# Side-chain changes in a minibinder against an unannotated Actinomycetes protein

The target is an unannotated protein from Actinomycetes, or possibly one domain of it.

Target sequence: MFIFGAIDFSAALVRVGKLLGFKVTVVDARPIFATKKRFQEADEVVVDWPHRWLEKQHVDPRTVIAVLTHDAKFDVPALVIALRTNAGYVGAMGSRRTHEDRLARLKEAGLTDDELARLYSPIGLDLGARTPEETAISIAAQMVQSRWGGTGASLATRSGPIHPGAPR

Starting binder sequence: NELKEKLRKLNKKMQENQPKIEKLSDEDLAQFDEKPVNEFYEALDDPDKPDEELKKILKKHKKIFKKIMEKISQ

Backbone model:
């Protein structure tokens, strides 16, 4: 799990990511925010630009990428690279207005509609989350759904196999 | 670029002080305006930033750096 952005919320996602068995790395270019004191549970805290760091990483379908910075100027360079990898999940935090501006900038950077379709923005499932931990759960649930092809619908209102798309 | 090198030198000093900076509390960090910090790190990554803008960014971030050094020396 790669978390881009050393913000207060990132600590909640680190804890949930560790619960799910991820190796969790927090990356932010700003030394004053990307500290081990703030993210003690992360496996690694890296002071680097997320896009520069990501270019050097091995990315595979088990990799999940969460862009949590609130500044589109940092988000777009990282998303251009992330959406061209084979990462199993790429999501970005922000308002719907931030998402619209982000999409426009990503298109200007030359990303195709198929590449953009891989982006979860705004990040997470609509659970009505109110706390950082509840928001982290909504993101983690979307990562699980993306991995296994789940609908996110209530099992109580569904019929058929629990594992979608699989022969029984 | 001479101004870009001054930005890099200031960032190198920030990184050299990383072990002391890591001891700052969330309350200490809340006192710093993130916007000038973000401008500085954006400028370090932008090859095309004009010199006039680099001067303003460097001046603002030097003030932030001085406040950080005061906090870590307390």
């Amino acid at each position: 799990m790669f978390i881009f952005g050393a913000i207060d919320f990132s600590a909640a996602l680190v804890r949930v990511g560790k619960l799910l068995g991820f190796k969790v790395t927090v990356v932010d270019a700003r030394p004053i925010f990307a500290t081990k004191k703030r993210f003690q549970e992360a496996d690694e805290v890296v002071v680097d630009w997320p896009h520069r760091w990501l270019e050097k990483q091995h990315v595979d379908p088990r990799t999940v990428i969460a862009v949590l910075t609130h500044d589109a100027k940092f988000d777009v360079p990282a998303l251009v690279i992330a959406l061209r990898t084979n990462a199993g999940y790429v999501g970005a935090m922000g308002s719907r207005r931030t998402h619209e501006d982000r999409l426009a900038r990503l298109k200007e950077a030359g990303l195709t509609d198929d590449e953009l379709a891989r982006l979860y923005s705004p990040i997470g499932l609509d659970l009505g989350a109110r706390t950082p931990e509840e928001t982290a759960i909504s993101i983690a649930a979307q990562m699980v759904q993306s991995r296994w092809g789940g609908t996110g619908a209530s099992l109580a209102t569904r019929s058929g196999p629990i594992h979608p798309g699989a022969p029984r | 670029n001479e101004l870009k090198e001054k930005l890099r030198k200031l960032n190198k000093k920030m990184q050299e002080n990383q072990p002391k900076i890591e001891k700052l509390s969330d309350e200490d960090l809340a006192q710093f305006d993130e916007k000038p910090v973000n401008e500085f790190y954006e400028a370090l990554d932008d090859p095309d930033k004009p010199d006039e803008e680099l001067k303003k960014i460097l001046k603002k971030h030097k003030k932030i750096f001085k406040k950080i050094m005061e906090k870590i020396s307390q």

All structures and changes in binding described here are predictions from a computational model, not measurements.

## E22H

The E22H mutant is expected to be a much weaker binder than the starting design, which serves as the reference. E22, in the binder's first helix, lies against the target's T35 and hydrogen-bonds to the backbone of its K36. The mutant has no reliable pose, but a plausible reading is that the compact histidine ring cannot reproduce the reach of glutamate along this target loop.

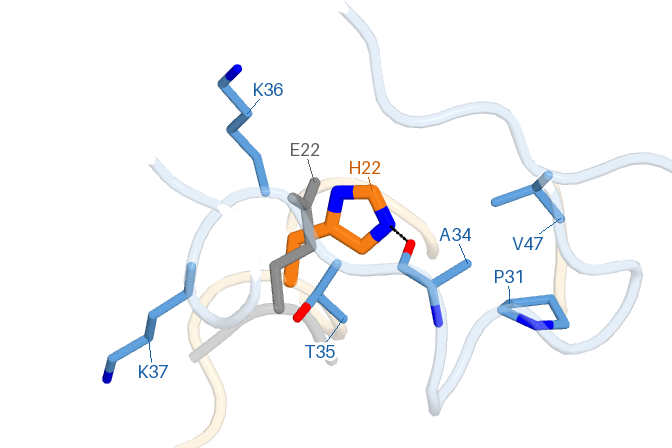
E22H beside the target's T35, K36 and K37, with the old side chain gray, the new one orange and target residues blue. Only one of the repeated predictions is pictured each time, with dashes for its possible hydrogen bonds; a bond that most other predictions lack is treated as absent in the text.

## L29Q

L29Q is predicted to impair binding. In the reference, L29 projects from the binder's second helix onto the target's I32, an exposed hydrophobic loop residue. Glutamine is similar in size, but its amide is costly to shield from water without a hydrogen-bond partner. That mismatch may be why the model cannot dock the mutant with confidence.

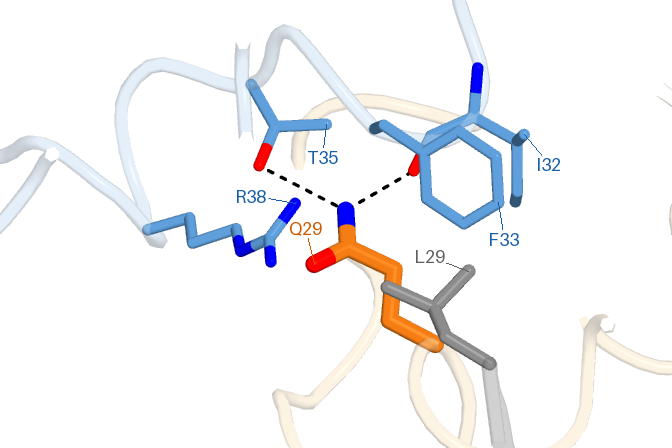
L29Q with the target's I32, F33 and R38.

## K23W

Predicted binding is sharply reduced by K23W. Binder residue K23, at the end of the first helix, hydrogen-bonds to the target's K37 through its backbone. Tryptophan has the same backbone groups, so this contact does not explain the result, and the mutant's placement is too uncertain to show what the indole disturbs.

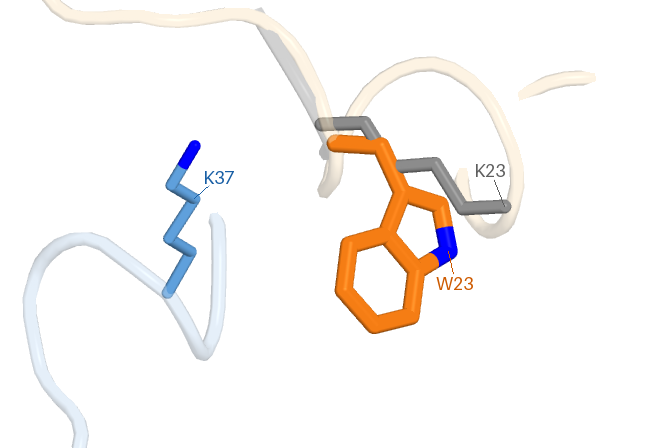
K23W next to the target's K37.

## Y41W

The Y41W mutant scores far below the reference. Y41, in the binder's third helix, nestles among the target's A29, R30, P31, W49 and F74, while its backbone hydrogen-bonds to W49. Tryptophan preserves aromatic character, yet no dependable complex emerges. The site appears to select for a particular shape, which the broader double ring may not match.

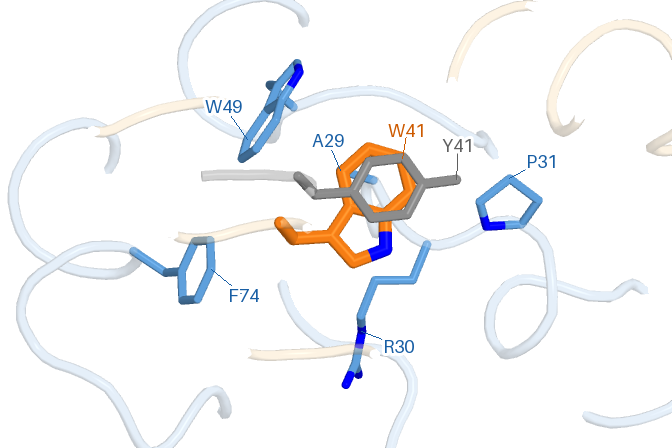
Y41W among the target's A29, R30, P31, W49 and F74.

## I68K

I68K is predicted to impair binding severely. I68 belongs to the binder's fourth helix and joins I21, L29 and V37 in surrounding the target's I32. The mutant's binding mode is unresolved. Lysine would bring a charge into this hydrophobic cluster, where it could disturb both the contact and the packing of the binder's own helices.

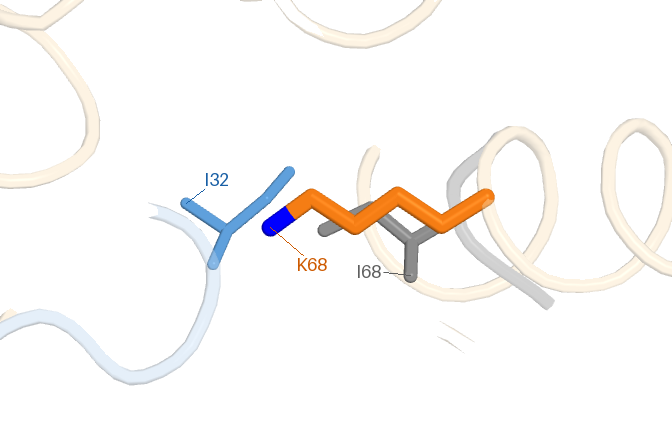
I68K near the target's I32.

## V37A

With V37A, the design is expected to be a much weaker binder. V37, one turn before Y41 in the binder's third helix, touches the target's R30 and I32. Alanine suits a helix well, but its single methyl group would probably leave a gap over this loop. The model finds no convincing arrangement for the mutant.

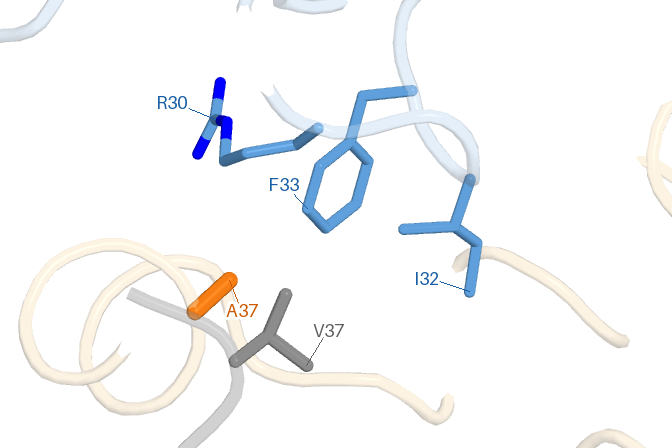
V37A with the target's R30, I32 and F33.

## Y41F

Y41F reduces predicted binding, though less drastically than Y41W. Phenylalanine retains the ring that sits among the target's A29, R30, P31, W49 and F74 and removes only the hydroxyl, yet the pose becomes uncertain. The hydrogen bond to W49 comes from the binder's backbone, so it does not account for the difference. The hydroxyl may contribute to fit or solvation.

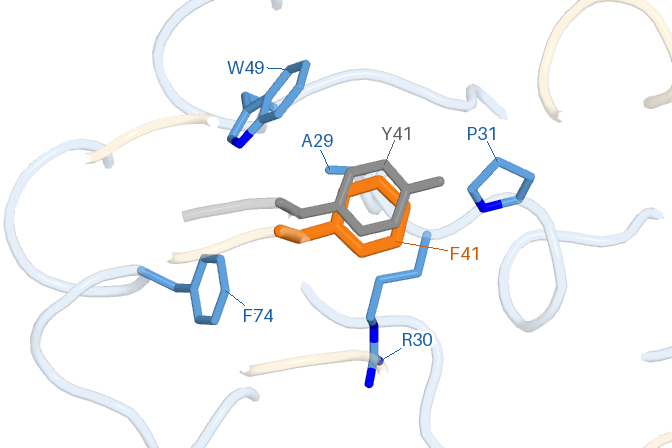
Y41F amid the target's A29, R30, P31, W49 and F74.

## K23P

The K23P mutant scores well below the reference, a large loss that comes without a trustworthy pose. Proline lacks an amide hydrogen and restricts the backbone, which could upset the bond between binder position 23 and the target's K37. Since tryptophan also fares badly, a broader inference is that this helix end is sensitive to replacing its flexible, charged lysine.

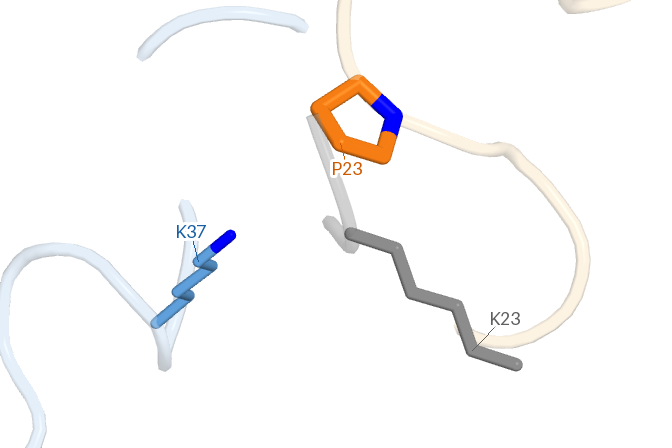
K23P laid onto the earlier design's pose, beside the target's K37.

## Y41K

Predicted binding falls steeply with Y41K, and the model cannot settle on a complex. Lysine gives up the flat surface that the binder's tyrosine presents to the target's P31, W49 and F74, and it would bring positive charge near R30. Together, the substitutions at position 41 suggest that this site recognizes tyrosine's particular size, shape and polarity.

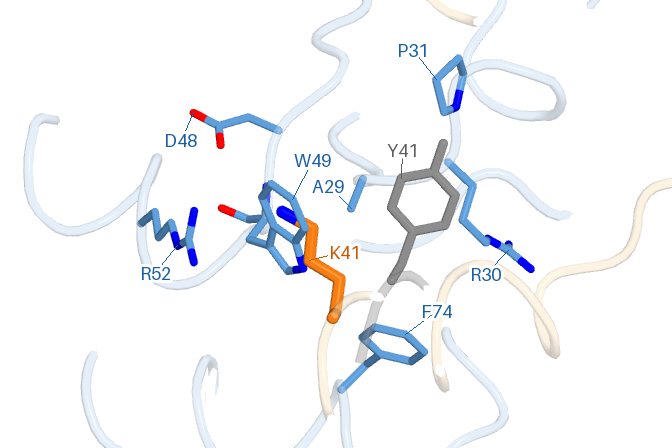
Y41K superimposed on the earlier design's pose, with the target's R30, P31, W49 and F74.

## D45S

D45S is expected to give a weaker binder. D45, at the end of the binder's third helix, rests on the target's W49, hydrogen-bonds to H51 and forms a salt bridge with R52. Serine remains polar but is shorter and uncharged, so loss of the pairing with arginine is a likely cause. The mutant's geometry is too doubtful to confirm this.

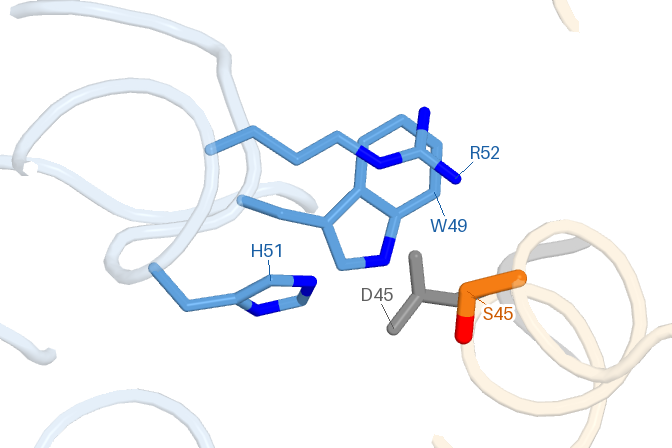
D45S placed on the earlier design's pose, near the target's W49, H51 and R52.

## Q18K

Q18K is predicted to improve binding. Q18, in the binder's first helix, touches the target's P31 and hydrogen-bonds to the backbone of P31 and A34. Lysine gives up these interactions and lies against the target's V47, while binder residue E22 loses its hydrogen bond to the K36 backbone.

The long lysine chain may offer useful nonpolar contact while keeping its charge in water, although the lost bonds make the gain hard to explain from contacts alone. This mutant becomes the reference.

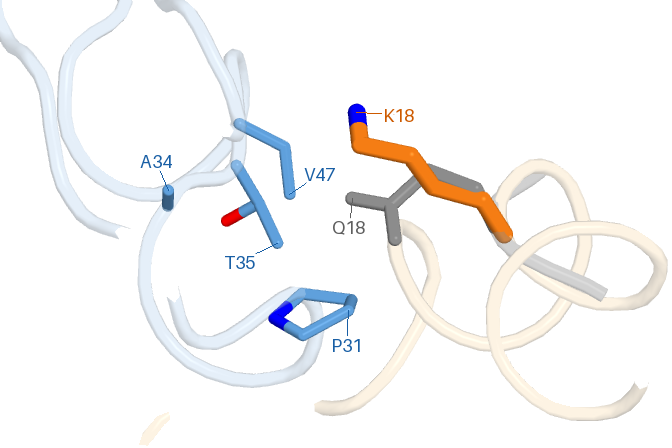
Q18K with the target's P31, A34, T35 and V47.

## L29Q on the Q18K background

Added to the new reference, L29Q greatly reduces predicted binding. The binder's L29 now contacts the target's R38 as well as I32, and glutamine again leaves the complex poorly defined. A loss on both backgrounds supports the inference that this position needs a nonpolar side chain.

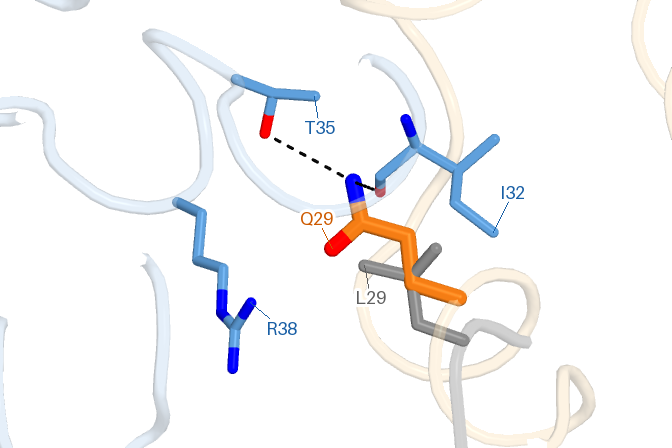
L29Q beside the target's I32, T35 and R38.

## I21V

The I21V mutant scores above the reference. Valine, one carbon smaller than isoleucine, maintains the contact between the binder's first helix and the target's I32. Elsewhere in the binder, M14 comes to touch I32, L24 loses its backbone hydrogen bond to the target's K37, and Y41 no longer packs against W49.

The smaller residue may let the helix settle differently around I32, though this mixed exchange offers no single cause. The reference now carries Q18K+I21V.

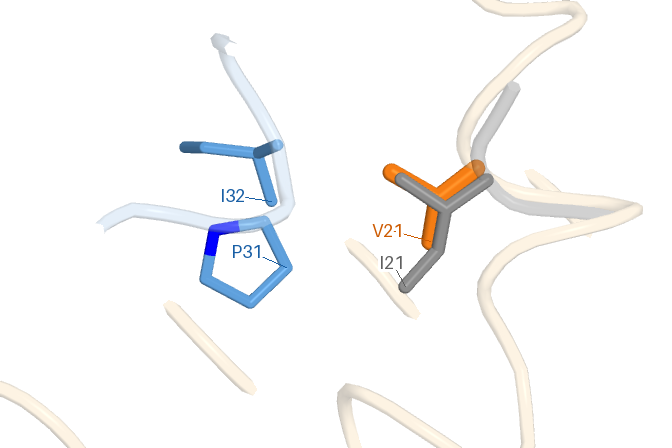
I21V with the target's P31 and I32.

## V37A on the Q18K+I21V background

V37A is again expected to make a far weaker binder. Valine still links the binder's third helix to the target's R30 and I32 in the reference, and trimming it leaves no credible docked structure. The benefit of a smaller side chain at position 21 evidently does not extend to every residue around I32.

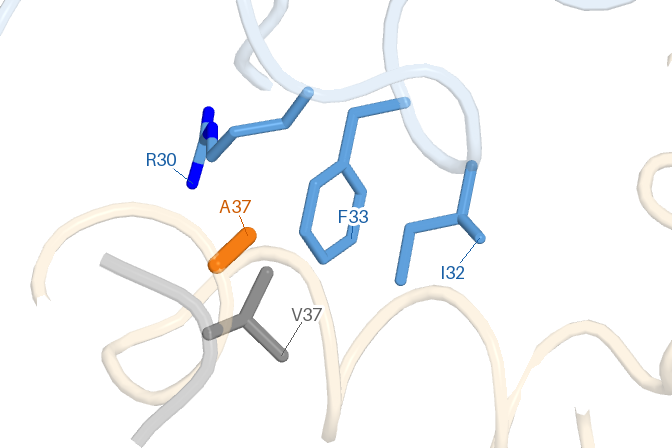
V37A overlaid on the earlier design's pose, with the target's R30, I32 and F33.

## V37I

Predicted binding is improved by V37I. Isoleucine keeps the contact with the target's R30 and reaches F33 in place of I32. The target's I32 is now met by the binder's F32 and loses touch with M14.

Taken with the alanine results, this suggests that position 37 needs enough branched hydrophobic bulk to fill the space against the loop. The change is retained, making Q18K+I21V+V37I the reference.

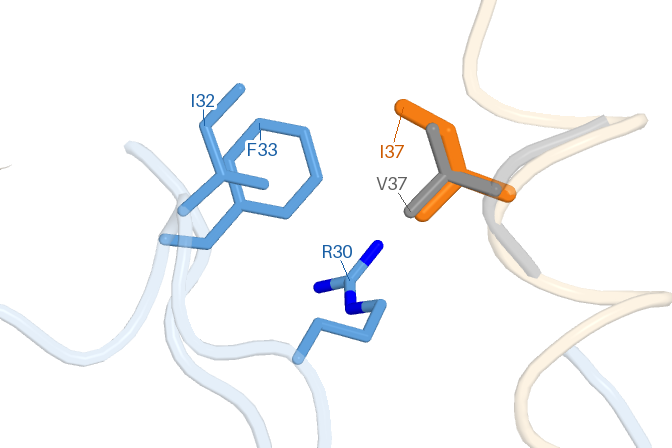
V37I against the target's R30, I32 and F33.

## K18F

The K18F mutant scores below the reference. By this stage the binder's K18 only grazes the target's P31, A34 and V47, whereas phenylalanine sits firmly against P31, T35 and V47. Closer packing therefore does not bring a better prediction. Lysine outperforms both glutamine and phenylalanine in their respective comparisons, perhaps because a long, flexible, charged side chain suits this site.

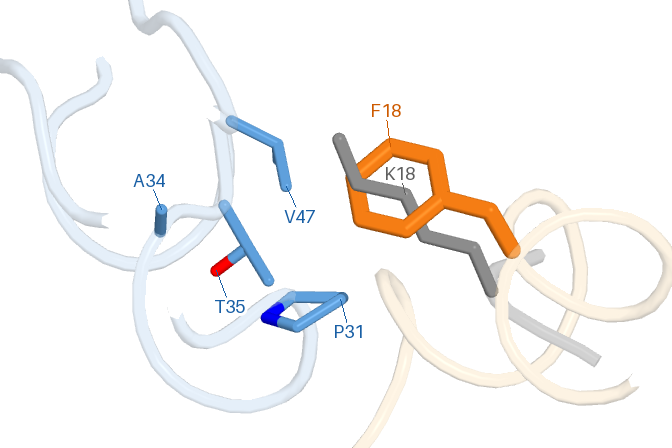
K18F among the target's P31, A34, T35 and V47.

## D45M

D45M is predicted to impair binding heavily. Methionine keeps the contact with the target's W49 and adds F74 and P77, but forfeits the hydrogen bond to H51 and the salt bridge with R52. Other contacts shift too: the binder's Y41 packs against W49 but loses its backbone bond to it, and K18 settles on V47. The binder's L29 and I37 part from F33 and R30, respectively, while its E42 approaches the target's similarly charged D71.

As with serine, the likeliest lesson is that the carboxylate matters, and added hydrophobic contact does not replace it.

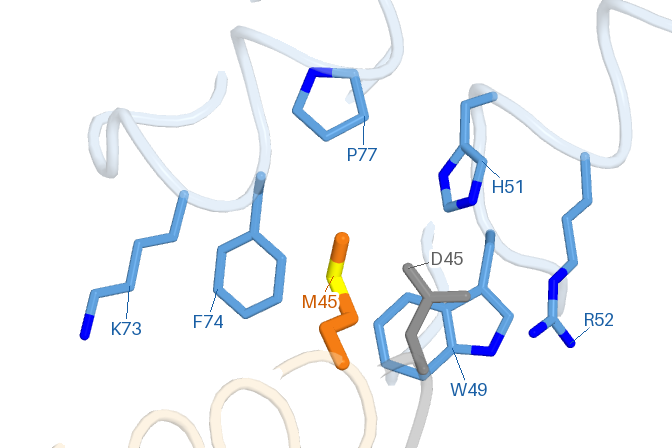
D45M with the target's W49, H51, R52, F74 and P77.

## N38W

The N38W mutant is expected to be a much weaker binder. N38, in the binder's third helix, hydrogen-bonds to the target's R30, which also pairs with the binder's E34. Tryptophan lacks asparagine's accepting oxygen and needs far more room. Either difference could disrupt this polar network, but the predicted complex is too uncertain to distinguish them.

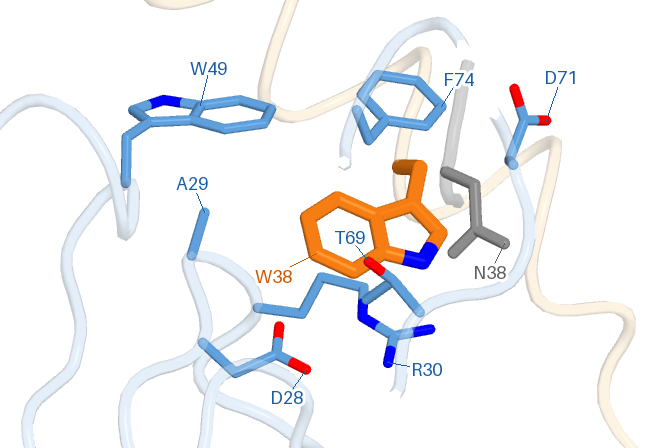
N38W near the target's R30, W49, D71 and F74.

## The resulting design

The best design is Q18K+I21V+V37I. It is expected to be a much stronger binder than the starting design, and its interface is modelled with confidence.

Final binder sequence: NELKEKLRKLNKKMQENKPKVEKLSDEDLAQFDEKPINEFYEALDDPDKPDEELKKILKKHKKIFKKIMEKISQ

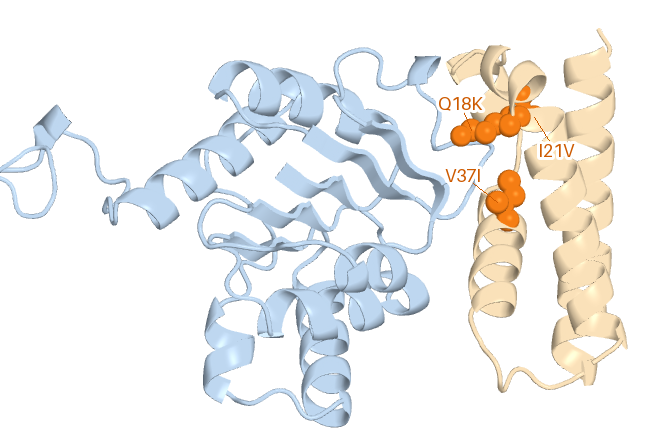
The whole final complex, with the target pale blue, the binder pale orange and the side chains that differ from the start as orange spheres.

## What this target asks of a binder

The predictions favor a hydrophobic cradle for the target's loop around I32 and F33, formed by binder positions 21, 24, 29, 32, 37 and 68. Size needs tuning at each site: valine is preferred to isoleucine at 21, and isoleucine to valine at 37. Leucine at 29 and isoleucine at 68 are favored over the polar or charged replacements tried.

The binder's third helix supplies the more specific recognition. The predictions favor tyrosine at 41, against the target's A29, R30, P31 and F74, and aspartate at 45, facing H51 and R52. Asparagine at 38 hydrogen-bonds to the target's R30, alongside a salt bridge from the binder's E34, which is not itself tested. In the first helix, the preferred residues are the long, charged K18, E22 and K23.

The changes to avoid, according to the model, are polar groups in the cradle, a cavity at 37, removal of the charge at 45, proline at 23, and even conservative replacement of Y41. New aromatic rings at 18, 22, 23 and 38 are also disfavored, so added bulk is no substitute for matching the target's local shape and chemistry.